The target is the radical SAM core domain of AlbA, the antilisterial bacteriocin subtilosin biosynthesis protein from Bacillus subtilis.

Target sequence: FPMPLHATFELTHRCNLKCAHCYLESSPEALGTVSIEQFKKTADMLFDNGVLTCEITGGEIFVHPNANEILDYVCKKFKKVAVLTNGTLMRKESLELLKTYKQKIIVGISLDSVNSEVHDSFRGRKGSFAQTCKTIKLLSDHGIFVRVAMSVFEKNMWEIHDMAQKVRDLGAKAFSYNWVDDFGRGRDIVHPTKDAEQHRKFMEYEQHVIDEFKD

Starting minibinder sequence: MKLYILEVVFKLIRKGKLPRPFIVVNMYSDGSVRFSLILFDPNGKPIGIIDIEKRKGEKVKVKIRKYRGSEKVKEYVKEIAEELKKELEKLVE

This is the structural model for those sequences.
């Protein structure tokens, strides 16, 4: 079965957070956003050549001055749209767009810990945990398909069970986790695979979590 | 915006010289772009990443970021990168 054509748009390096693992090294101080004209021309070219699905990301899409126009454009053009966000900036106008297109949108939201201090430290902003949880619940309550993505590192690696439960309780429909890689600011994060005993214990733990949440 | 790069990519896909990639589009405010082509084997396993980058005031660069697989697979990814480079060099700018 041939691979479907898919495109990911990374539209800005600006972000309202300064995450420890950000491979773009996004921050509130970062400069540069792409014009809506350039975006639309690129999206048209991709669609005209058979791209059916797209993903919108960047530092944080909702700091883009034309975020809502971009979302409206891709939702009208592409068959399925994924929007990745840190979940700390949810304006009324953006929520209404997501509700309008909920049949074709998946919202991917980053939440890294059940512990607000761990999450906020990793994301570089106090209060982001509470904001993100509020957004997950808000979108889920409106029937929008939310997928929560957890970045796994040494401090949170044992939280996967509790995260799966938290995410489900907030109403999200999917949960995924990935180890932090070494791109961007993530290159400074300790990876536990150096400790063979810790690695073995984690694999046993992970299997136990998988077995519990199989259904 | 450097849409001619995408025209070359899709031309090579239509000719069967480039497998159907995932395309990551990075756009910068100064007009610079990078298109990252994530390549897969027939089973859907990633085998390589080719970056095509056009920075403001510079020539297009084609780089292989990653290889994954046998020596045969590495040569295949290299052949694709060379074909991209060859086609892009035919274009003015």
């Amino acid at each position: 079965f041939p691979m479907p054509l898919h495109a990911t748009f990374e539209l800005t390096h600006r972000c309202n957070l300064k995450c420890a693992h950000c491979y773009l090294e996004s921050s509130p101080e970062a400069l540069g956003t792409v014009s809506i004209e350039q975006f639309k021309k690129t999206a048209d070219m991709l669609f005209d050549n058979g791209v059916l699905t797209c993903e919108i990301t960047g530092g944080e899409i909702f700091v883009h001055p034309n975020a809502n126009e971009i979302l409206d454009y891709v939702c009208k053009k592409f068959k399925k749209v994924a929007v990745l966000t840190n979940g700390t900036l949810m304006r009324k106008e953006s929520l209404e767009l997501l509700k309008t297109y909920k049949q074709k949108i998946i919202v991917g939201i980053s939440l890294d810990s059940v512990n607000s201090e761990v999450h906020d430290s990793f994301r570089g902003r106090k209060g982001s945990f509470a904001q993100t949880c509020k957004t997950i619940k808000l979108l889920s309550d409106h029937g929008i398909f939310v997928r929560v993505a957890m970045s796994v590192f040494e401090k949170n690696m044992w939280e996967i069970h509790d995260m799966a439960q938290k995410v489900r309780d907030l109403g999200a429909k999917a949960f995924s986790y990935n180890w932090v890689d070494d791109f961007g600011r993530g290159r400074d994060i300790v990876h536990p695979t150096k400790d063979a005993e810790q690695h073995r214990k984690f694999m046993e733990y992970e299997q136990h979590v998988i077995d519990e949440f199989k259904d | 915006m450097k849409l001619y790069i995408l025209e070359v990519v899709f031309k090579l896909i239509r000719k069967g010289k480039l497998p159907r990639p995932f395309i990551v589009v990075n756009m910068y405010s100064d007009g610079s772009v990078r298109f990252s082509l994530i390549l897969f084997d027939p089973n859907g396993k990633p085998i390589g990443i080719i970056d095509i980058e056009k920075r403001k005031g510079e020539k297009v660069k084609v780089k292989i970021r990653k290889y994954r697989g046998s020596e045969k697979v590495k040569e295949y990814v290299k052949e694709i990168a060379e074909e991209l480079k060859k086609e892009l060099e035919k274009l003015v700018e």

All structures and binding changes here are predicted by a computational model, not measured.

The first candidate puts valine in place of the binder's Phe22 and leucine in place of Val25. Both sit on its first strand, where Phe22 rests on target Met3 and His6, while Val25 touches target Phe9 and forms backbone hydrogen bonds with Thr8 and Glu10. If you make these substitutions, predicted binding stays about the same, so the starting design remains the parent sequence, the one on which the next candidate is built. In a shifted pose, Val22 only grazes His6 and Leu25 keeps valine's contacts. The preserved backbone pairing may explain this tolerance.

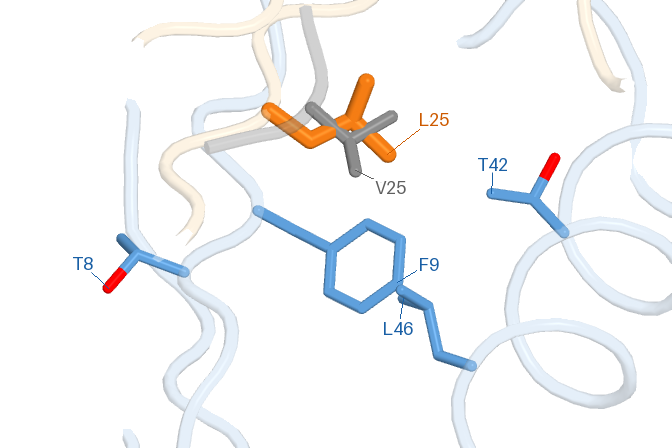
Leucine in place of Val25 beside target Thr8, Phe9, Thr42 and Leu46, with the old side chain gray, the new one orange and target residues blue. The close-ups each come from a single predicted structure, whose polar contacts are dashed; the text goes by what most predictions agree on, which may be fewer bonds.

Next come serine in place of Leu3, alanine in place of Phe10 and lysine in place of Ile23. On the binder's first helix, Leu3 contacts target Lys41, Thr42 and Met45, and Phe10 contacts Leu46 and Asn49. Binder Ile23 pairs with the target backbone at His6 and Thr8. If these substitutions go ahead, the parent sequence is predicted to be the far better binder. No reliable pose emerges, plausibly because so much hydrophobic surface disappears at once.

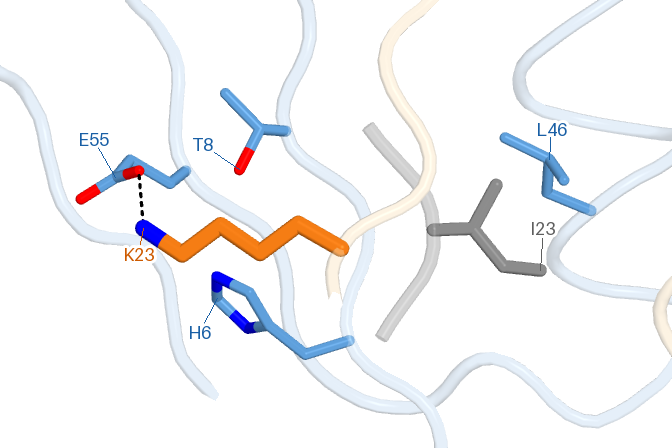
Lysine in place of Ile23, with target His6, Thr8, Leu46 and Glu55.

Another candidate has leucine in place of both Arg20 and Pro21. In this binder loop, Arg20 hydrogen-bonds to the backbone of target Met3 and lies against Leu5, while Pro21 brushes Leu5 and His6. Set against the parent sequence, the variant is about equal in predicted binding and is not kept. The pose shifts, with Leu20 on Met3 and Leu21 on Leu5. Nonpolar contact may make up for the lost hydrogen bond.

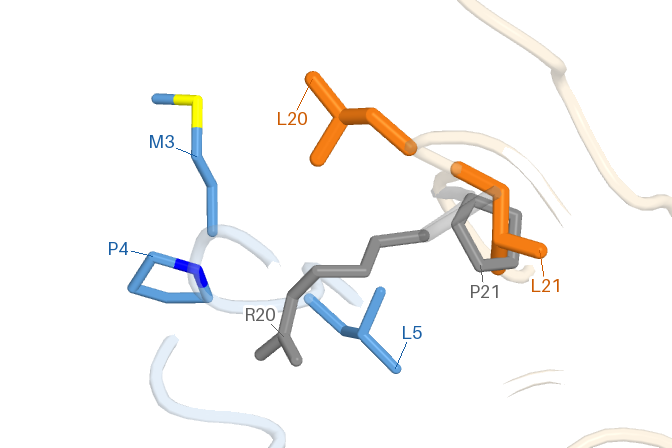
Leucines in place of Arg20 and Pro21, with target Met3, Pro4 and Leu5.

Now consider methionine in place of Leu6, a helix residue touching target Met45 and Leu46, and histidine in place of Val25, which touches target Phe9. Here's the takeaway: predicted binding deteriorates sharply. The model cannot place the binder with confidence. A polar ring may suit the surroundings of Phe9 poorly, though methionine could also contribute.

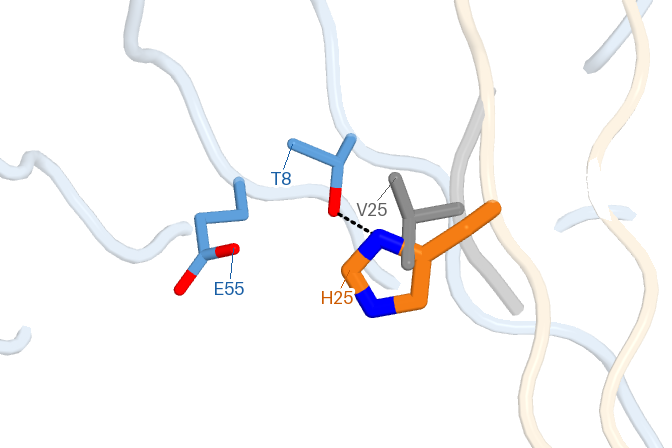
Histidine in place of Val25, with target Thr8 and Glu55.

The next candidate carries histidine in place of Phe10 and glycine in place of Ser29. Phe10 leans on target Leu46 and Asn49, while Ser29, in a loop, hardly reaches target Gly32 and Thr33. Our model suggests that the pair greatly hinders recognition of the target, and it offers no dependable pose. Histidine is more polar than phenylalanine and glycine loosens a backbone, so either might be responsible.

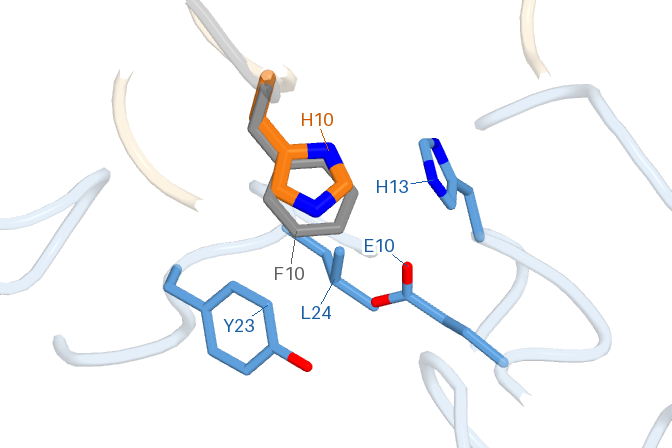
Histidine in place of Phe10, with the old binder overlaid on the new pose and target Glu10, His13, Tyr23 and Leu24 drawn.

Try tyrosine in place of Arg14, phenylalanine in place of Arg20 and tyrosine in place of Ser29. Arg14 hydrogen-bonds from the helix to target Asn49, Arg20 bonds to the backbone of target Met3, and Ser29 skims Gly32 and Thr33. If you make these substitutions, predicted binding goes down slightly. The pose moves, and Tyr29 pairs with the target backbone at Thr12 and His13, while binder Ile23 loses its bond to His6. Phe20 touches target Leu5, and Tyr14 finds no lasting partner. Gains at one end of the strand seem to be offset by losses elsewhere.

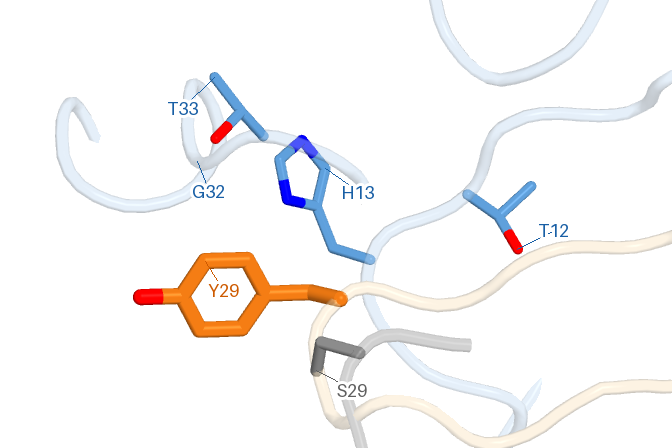
Tyrosine in place of Ser29, with target Thr12, His13, Gly32 and Thr33.

Histidine in place of Phe10 returns, now with isoleucine in place of Phe40. Phe10 meets target Leu46 and Asn49, and Phe40, on the binder's second strand, meets target Met3. If this pair goes ahead, the parent sequence is expected to bind far better. The binder's placement is uncertain. Two large losses sharing His10 cast suspicion on it, although neither tests it alone.

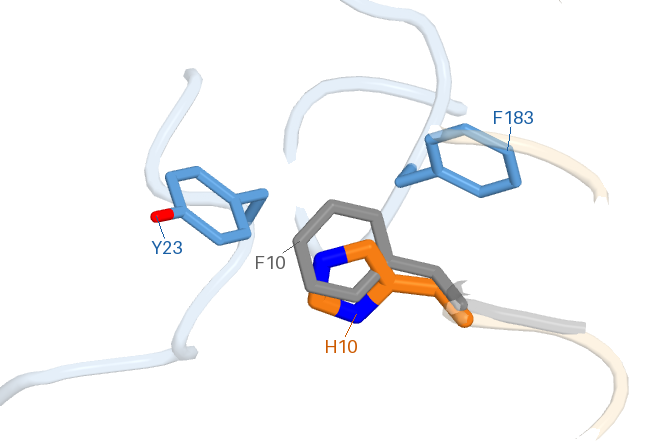
Histidine in place of Phe10, with the old binder overlaid on the new pose and target Tyr23 and Phe183 drawn.

The following candidate has glutamine in place of Arg20, which contacts target Met3 and Leu5, and proline in place of Ser29, which lightly touches target Gly32 and Thr33. Compared with the parent sequence, its predicted binding is superior, and it becomes the new parent sequence. Gln20 preserves the hydrogen bond to the Met3 backbone and the contact with Leu5, so these apparently need no positive charge. Pro29 settles against Thr33, and its ring may also steady the loop. The credit could belong to either substitution.

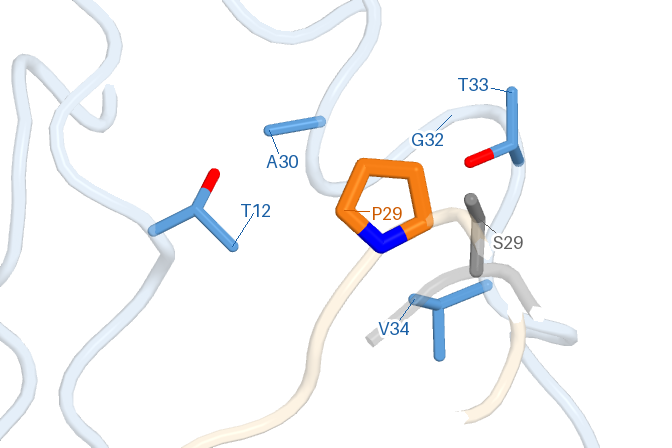
Proline in place of Ser29, with target Thr12, Gly32, Thr33 and Val34.

On that background come leucine in place of Glu7, aspartate in place of Val25 and asparagine in place of Pro29. Glu7 reaches from the helix to target Met45, Val25 lies against target Phe9, and Pro29 against Thr33. The takeaway is that modelled binding deteriorates severely. There is no trustworthy pose to inspect, but burying a charge beside Phe9 would probably be costly, since aspartate must give up its surrounding water.

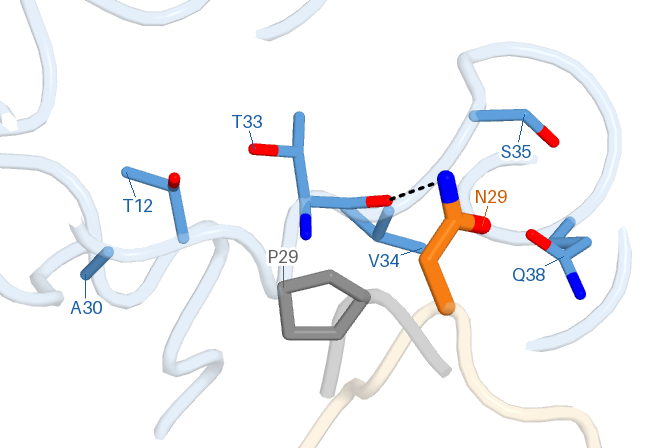
Asparagine in place of Pro29, with target Thr12, Thr33, Val34 and Gln38.

Now take tyrosine in place of Val25, glutamine in place of Pro29 and tryptophan in place of Pro42. Val25 and Pro29 contact target Phe9 and Thr33 respectively, while Pro42 sits in a loop with no stable target contact. Our model suggests that this combination strongly hinders recognition. It finds no convincing arrangement for the complex. Extra bulk in the paired strand may be unfavorable, and removing both prolines may make the loops floppier.

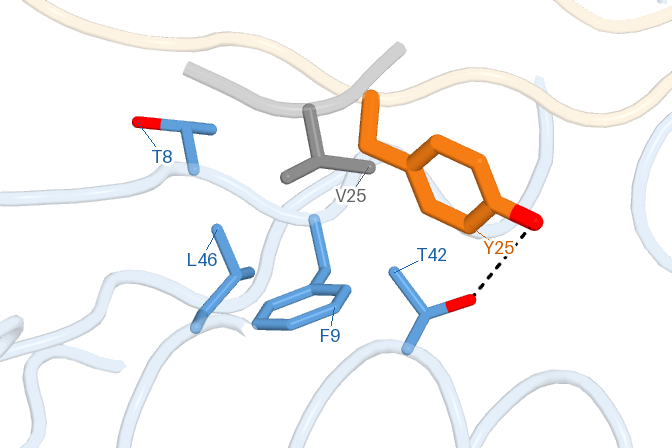
Tyrosine in place of Val25, with target Thr8, Phe9, Thr42 and Leu46.

A related candidate uses phenylalanine in place of Glu7, isoleucine in place of Val25 and glutamine in place of Pro29. The old residues touch target Met45, Phe9 and Thr33 respectively. If you make these substitutions, predicted binding goes down. Phe7 keeps Met45, Ile25 adds target Leu46, and Gln29 hydrogen-bonds to target His13, Ser27 and Thr33. However, the pose shifts, parting binder Gln20 from Leu5 and breaking the backbone bond between binder Ile23 and His6. New contacts may not repay a disturbed strand pairing.

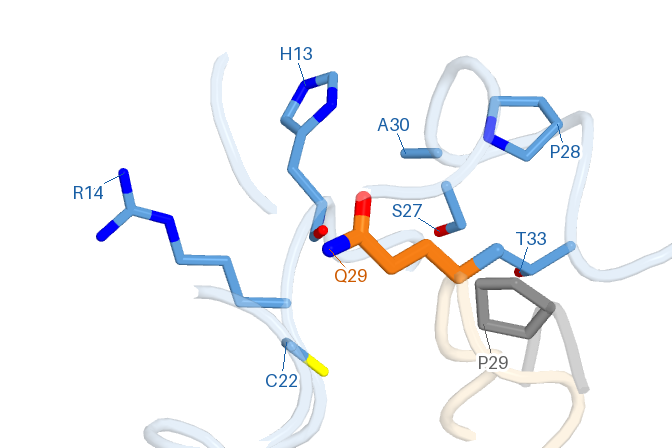
Glutamine in place of Pro29, with target His13, Ser27 and Thr33.

Next is glutamine in place of Phe10 with tryptophan in place of Phe22. Phe10 sits against target Leu46 and Asn49, and Phe22 against target Met3 and His6. If these substitutions go ahead, the parent sequence remains the better predicted binder by a wide margin. The pose is unresolved. Glutamine probably cannot supply the broad nonpolar face of Phe10, though tryptophan's size may matter too.

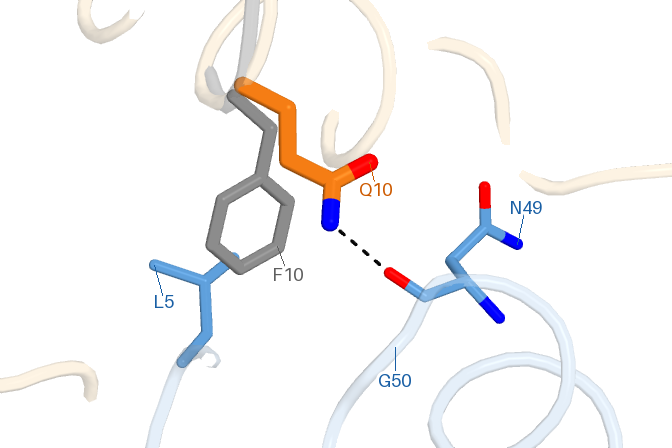
Glutamine in place of Phe10, with target Leu5, Asn49 and Gly50.

Consider lysine in place of Arg14 and aspartate in place of Gly31. Arg14 hydrogen-bonds to target Asn49, while Gly31, on the second strand, has no consistent partner. Set against the parent sequence, this variant shows superior predicted binding, and both substitutions carry forward. Lys14 only brushes Asn49, but Asp31 and binder Lys2 now hydrogen-bond to target Gln38. A carboxylate is a good acceptor for a glutamine amide, and these polar contacts may outweigh the one given up.

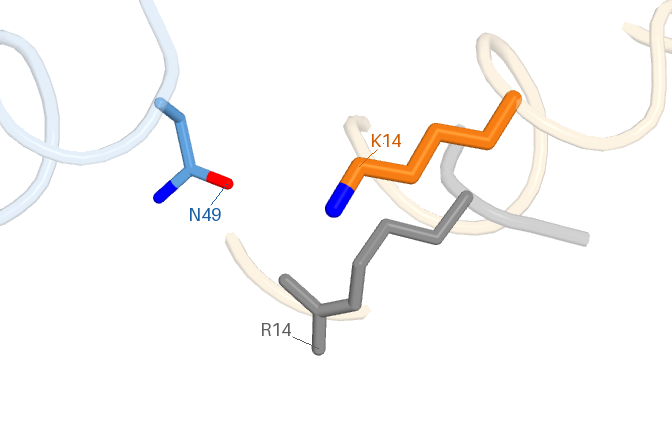
Lysine in place of Arg14, with target Asn49.

The next candidate places arginine at Asn26, tyrosine in place of Phe40 and serine in place of Glu53. Asn26 hydrogen-bonds from the first strand to target Glu10. In this parent sequence, Phe40 and Glu53, on the second and third strands, make no lasting target contact. Here's the takeaway: predicted binding improves, and all three join the parent sequence. Arg26 forms a salt bridge with Glu10 and reaches target Thr12, while Tyr40 and Ser53 stay out of steady contact. The charge pairing is the likeliest cause, although it is not tested alone.

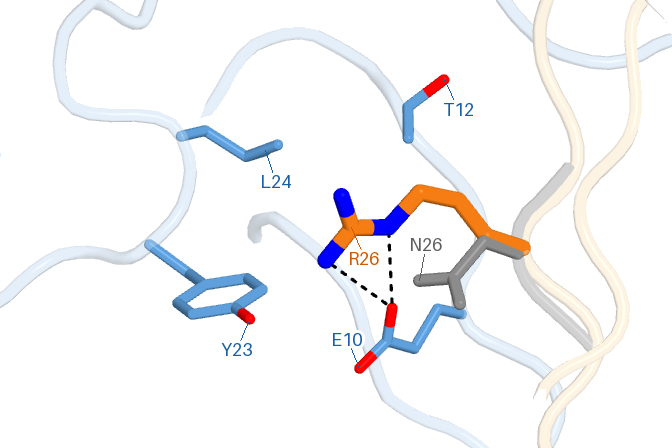
Arginine in place of Asn26, with target Glu10, Thr12, Tyr23 and Leu24.

Now try asparagine in place of Phe10 and histidine in place of Ile23. Phe10 contacts target Leu46 and Asn49, and Ile23 pairs with the backbone of target His6 and Thr8. Our model suggests that these substitutions severely hinder recognition, leaving no credible pose. As with the other replacements of Phe10, lost hydrophobic packing is a reasonable inference, but the accompanying substitution could share the blame.

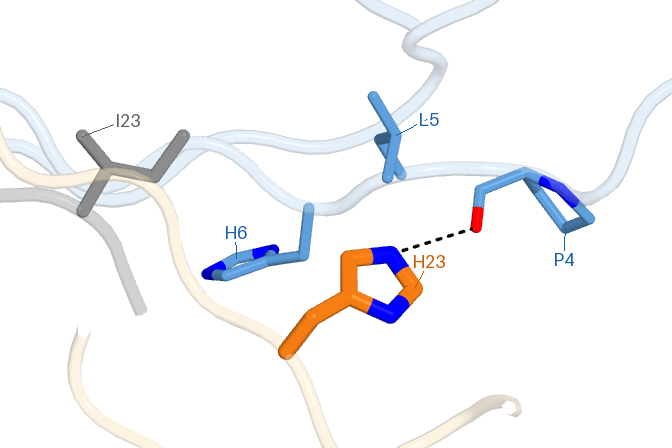
Histidine in place of Ile23, with target Pro4, Leu5 and His6.

Another candidate has just leucine in place of Val92, a loop residue near the binder's C terminus with no stable target contact. If you make this substitution, predicted binding goes up, so Leu92 enters the parent sequence. Leucine does not engage the target either, and binder Asp31 loses its packing against target Gln38. The contacts do not explain this gain.

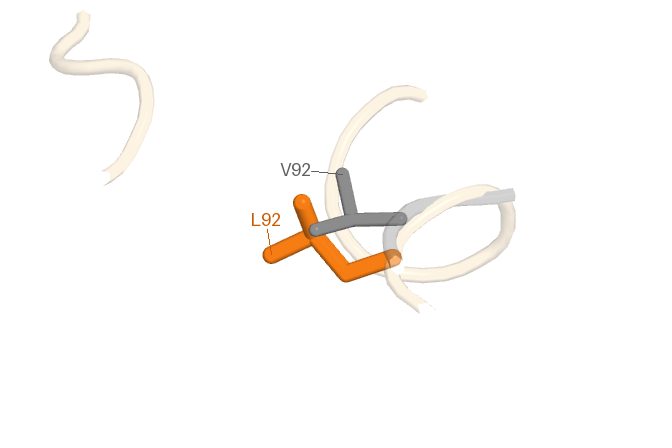
Leucine in place of Val92, with no target residue near enough to draw.

Take threonine in place of Phe22, tyrosine in place of Val25 and serine in place of Asp31. Here Phe22 rests on target His6, Val25 pairs with the backbone of target Thr8 and Glu10, and Asp31 grazes target Ser35 and Gln38. If these substitutions go ahead, the parent sequence is predicted to bind far better. Thr22 still touches His6, Ser31 has no steady partner, and Tyr25 keeps the pairing while touching target Phe9 and hydrogen-bonding to Thr42. Elsewhere, binder Leu3, Gln20 and Arg26 lose target Lys41, Leu5 and Thr12 respectively. Accommodating the large ring may loosen the surrounding interface, though the contacts only partly explain so large a drop.

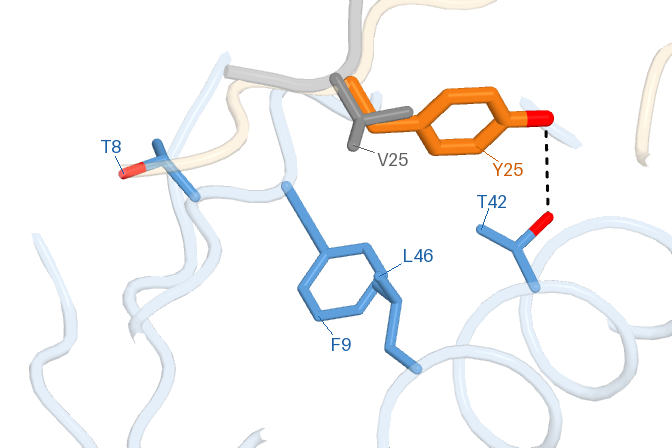
Tyrosine in place of Val25, with target Thr8, Phe9, Thr42 and Leu46.

The best design overall carries Lys14, Gln20, Arg26, Pro29, Asp31, Tyr40, Ser53 and Leu92. It is predicted to bind far better than the starting design, and its interface is modelled with confidence.

Final sequence: MKLYILEVVFKLIKKGKLPQPFIVVRMYPDDSVRFSLILYDPNGKPIGIIDISKRKGEKVKVKIRKYRGSEKVKEYVKEIAEELKKELEKLLE

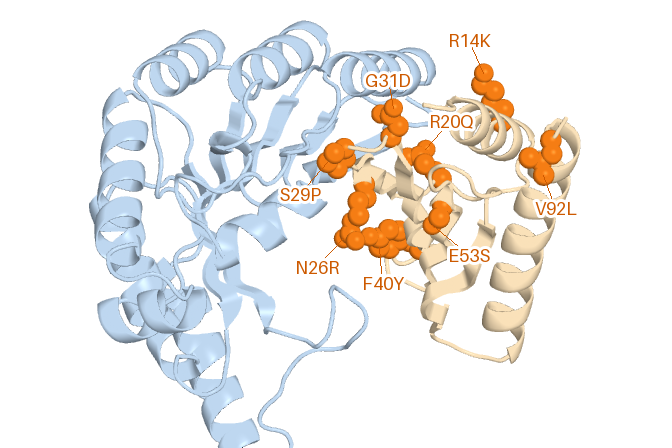
The whole final complex, with the target pale blue, the binder pale orange and side chains that differ from the start as orange spheres.

The predictions favor a binder that pairs a strand with the target's strand and lays a helix against its helix. Binder Ile23, Val25 and Met27 supply backbone hydrogen bonds along target His6, Thr8, Glu10 and Thr12, and Met27 also nestles among target Phe9, Leu11, Val34 and Phe39. On the binder helix, hydrophobic Leu3, Leu6 and Phe10 cover the patch around target Met45 and Leu46.

Around this core, the favored binder has glutamine at position 20 to hydrogen-bond to the target backbone, arginine at 26 to face target Glu10, and proline at 29 against target Thr33. Each arrives with other substitutions, so its individual value is inferred. Only Leu92 helps when tested alone, for no evident reason.

The predictions argue against small or polar replacements for Phe10, polar or charged ones for Ile23, and charged or aromatic ones for Val25, though all are tested in combinations. Position 25 appears best kept aliphatic and modest in size, and extra contacts seem a poor trade when they come with a loss of backbone pairing at target His6.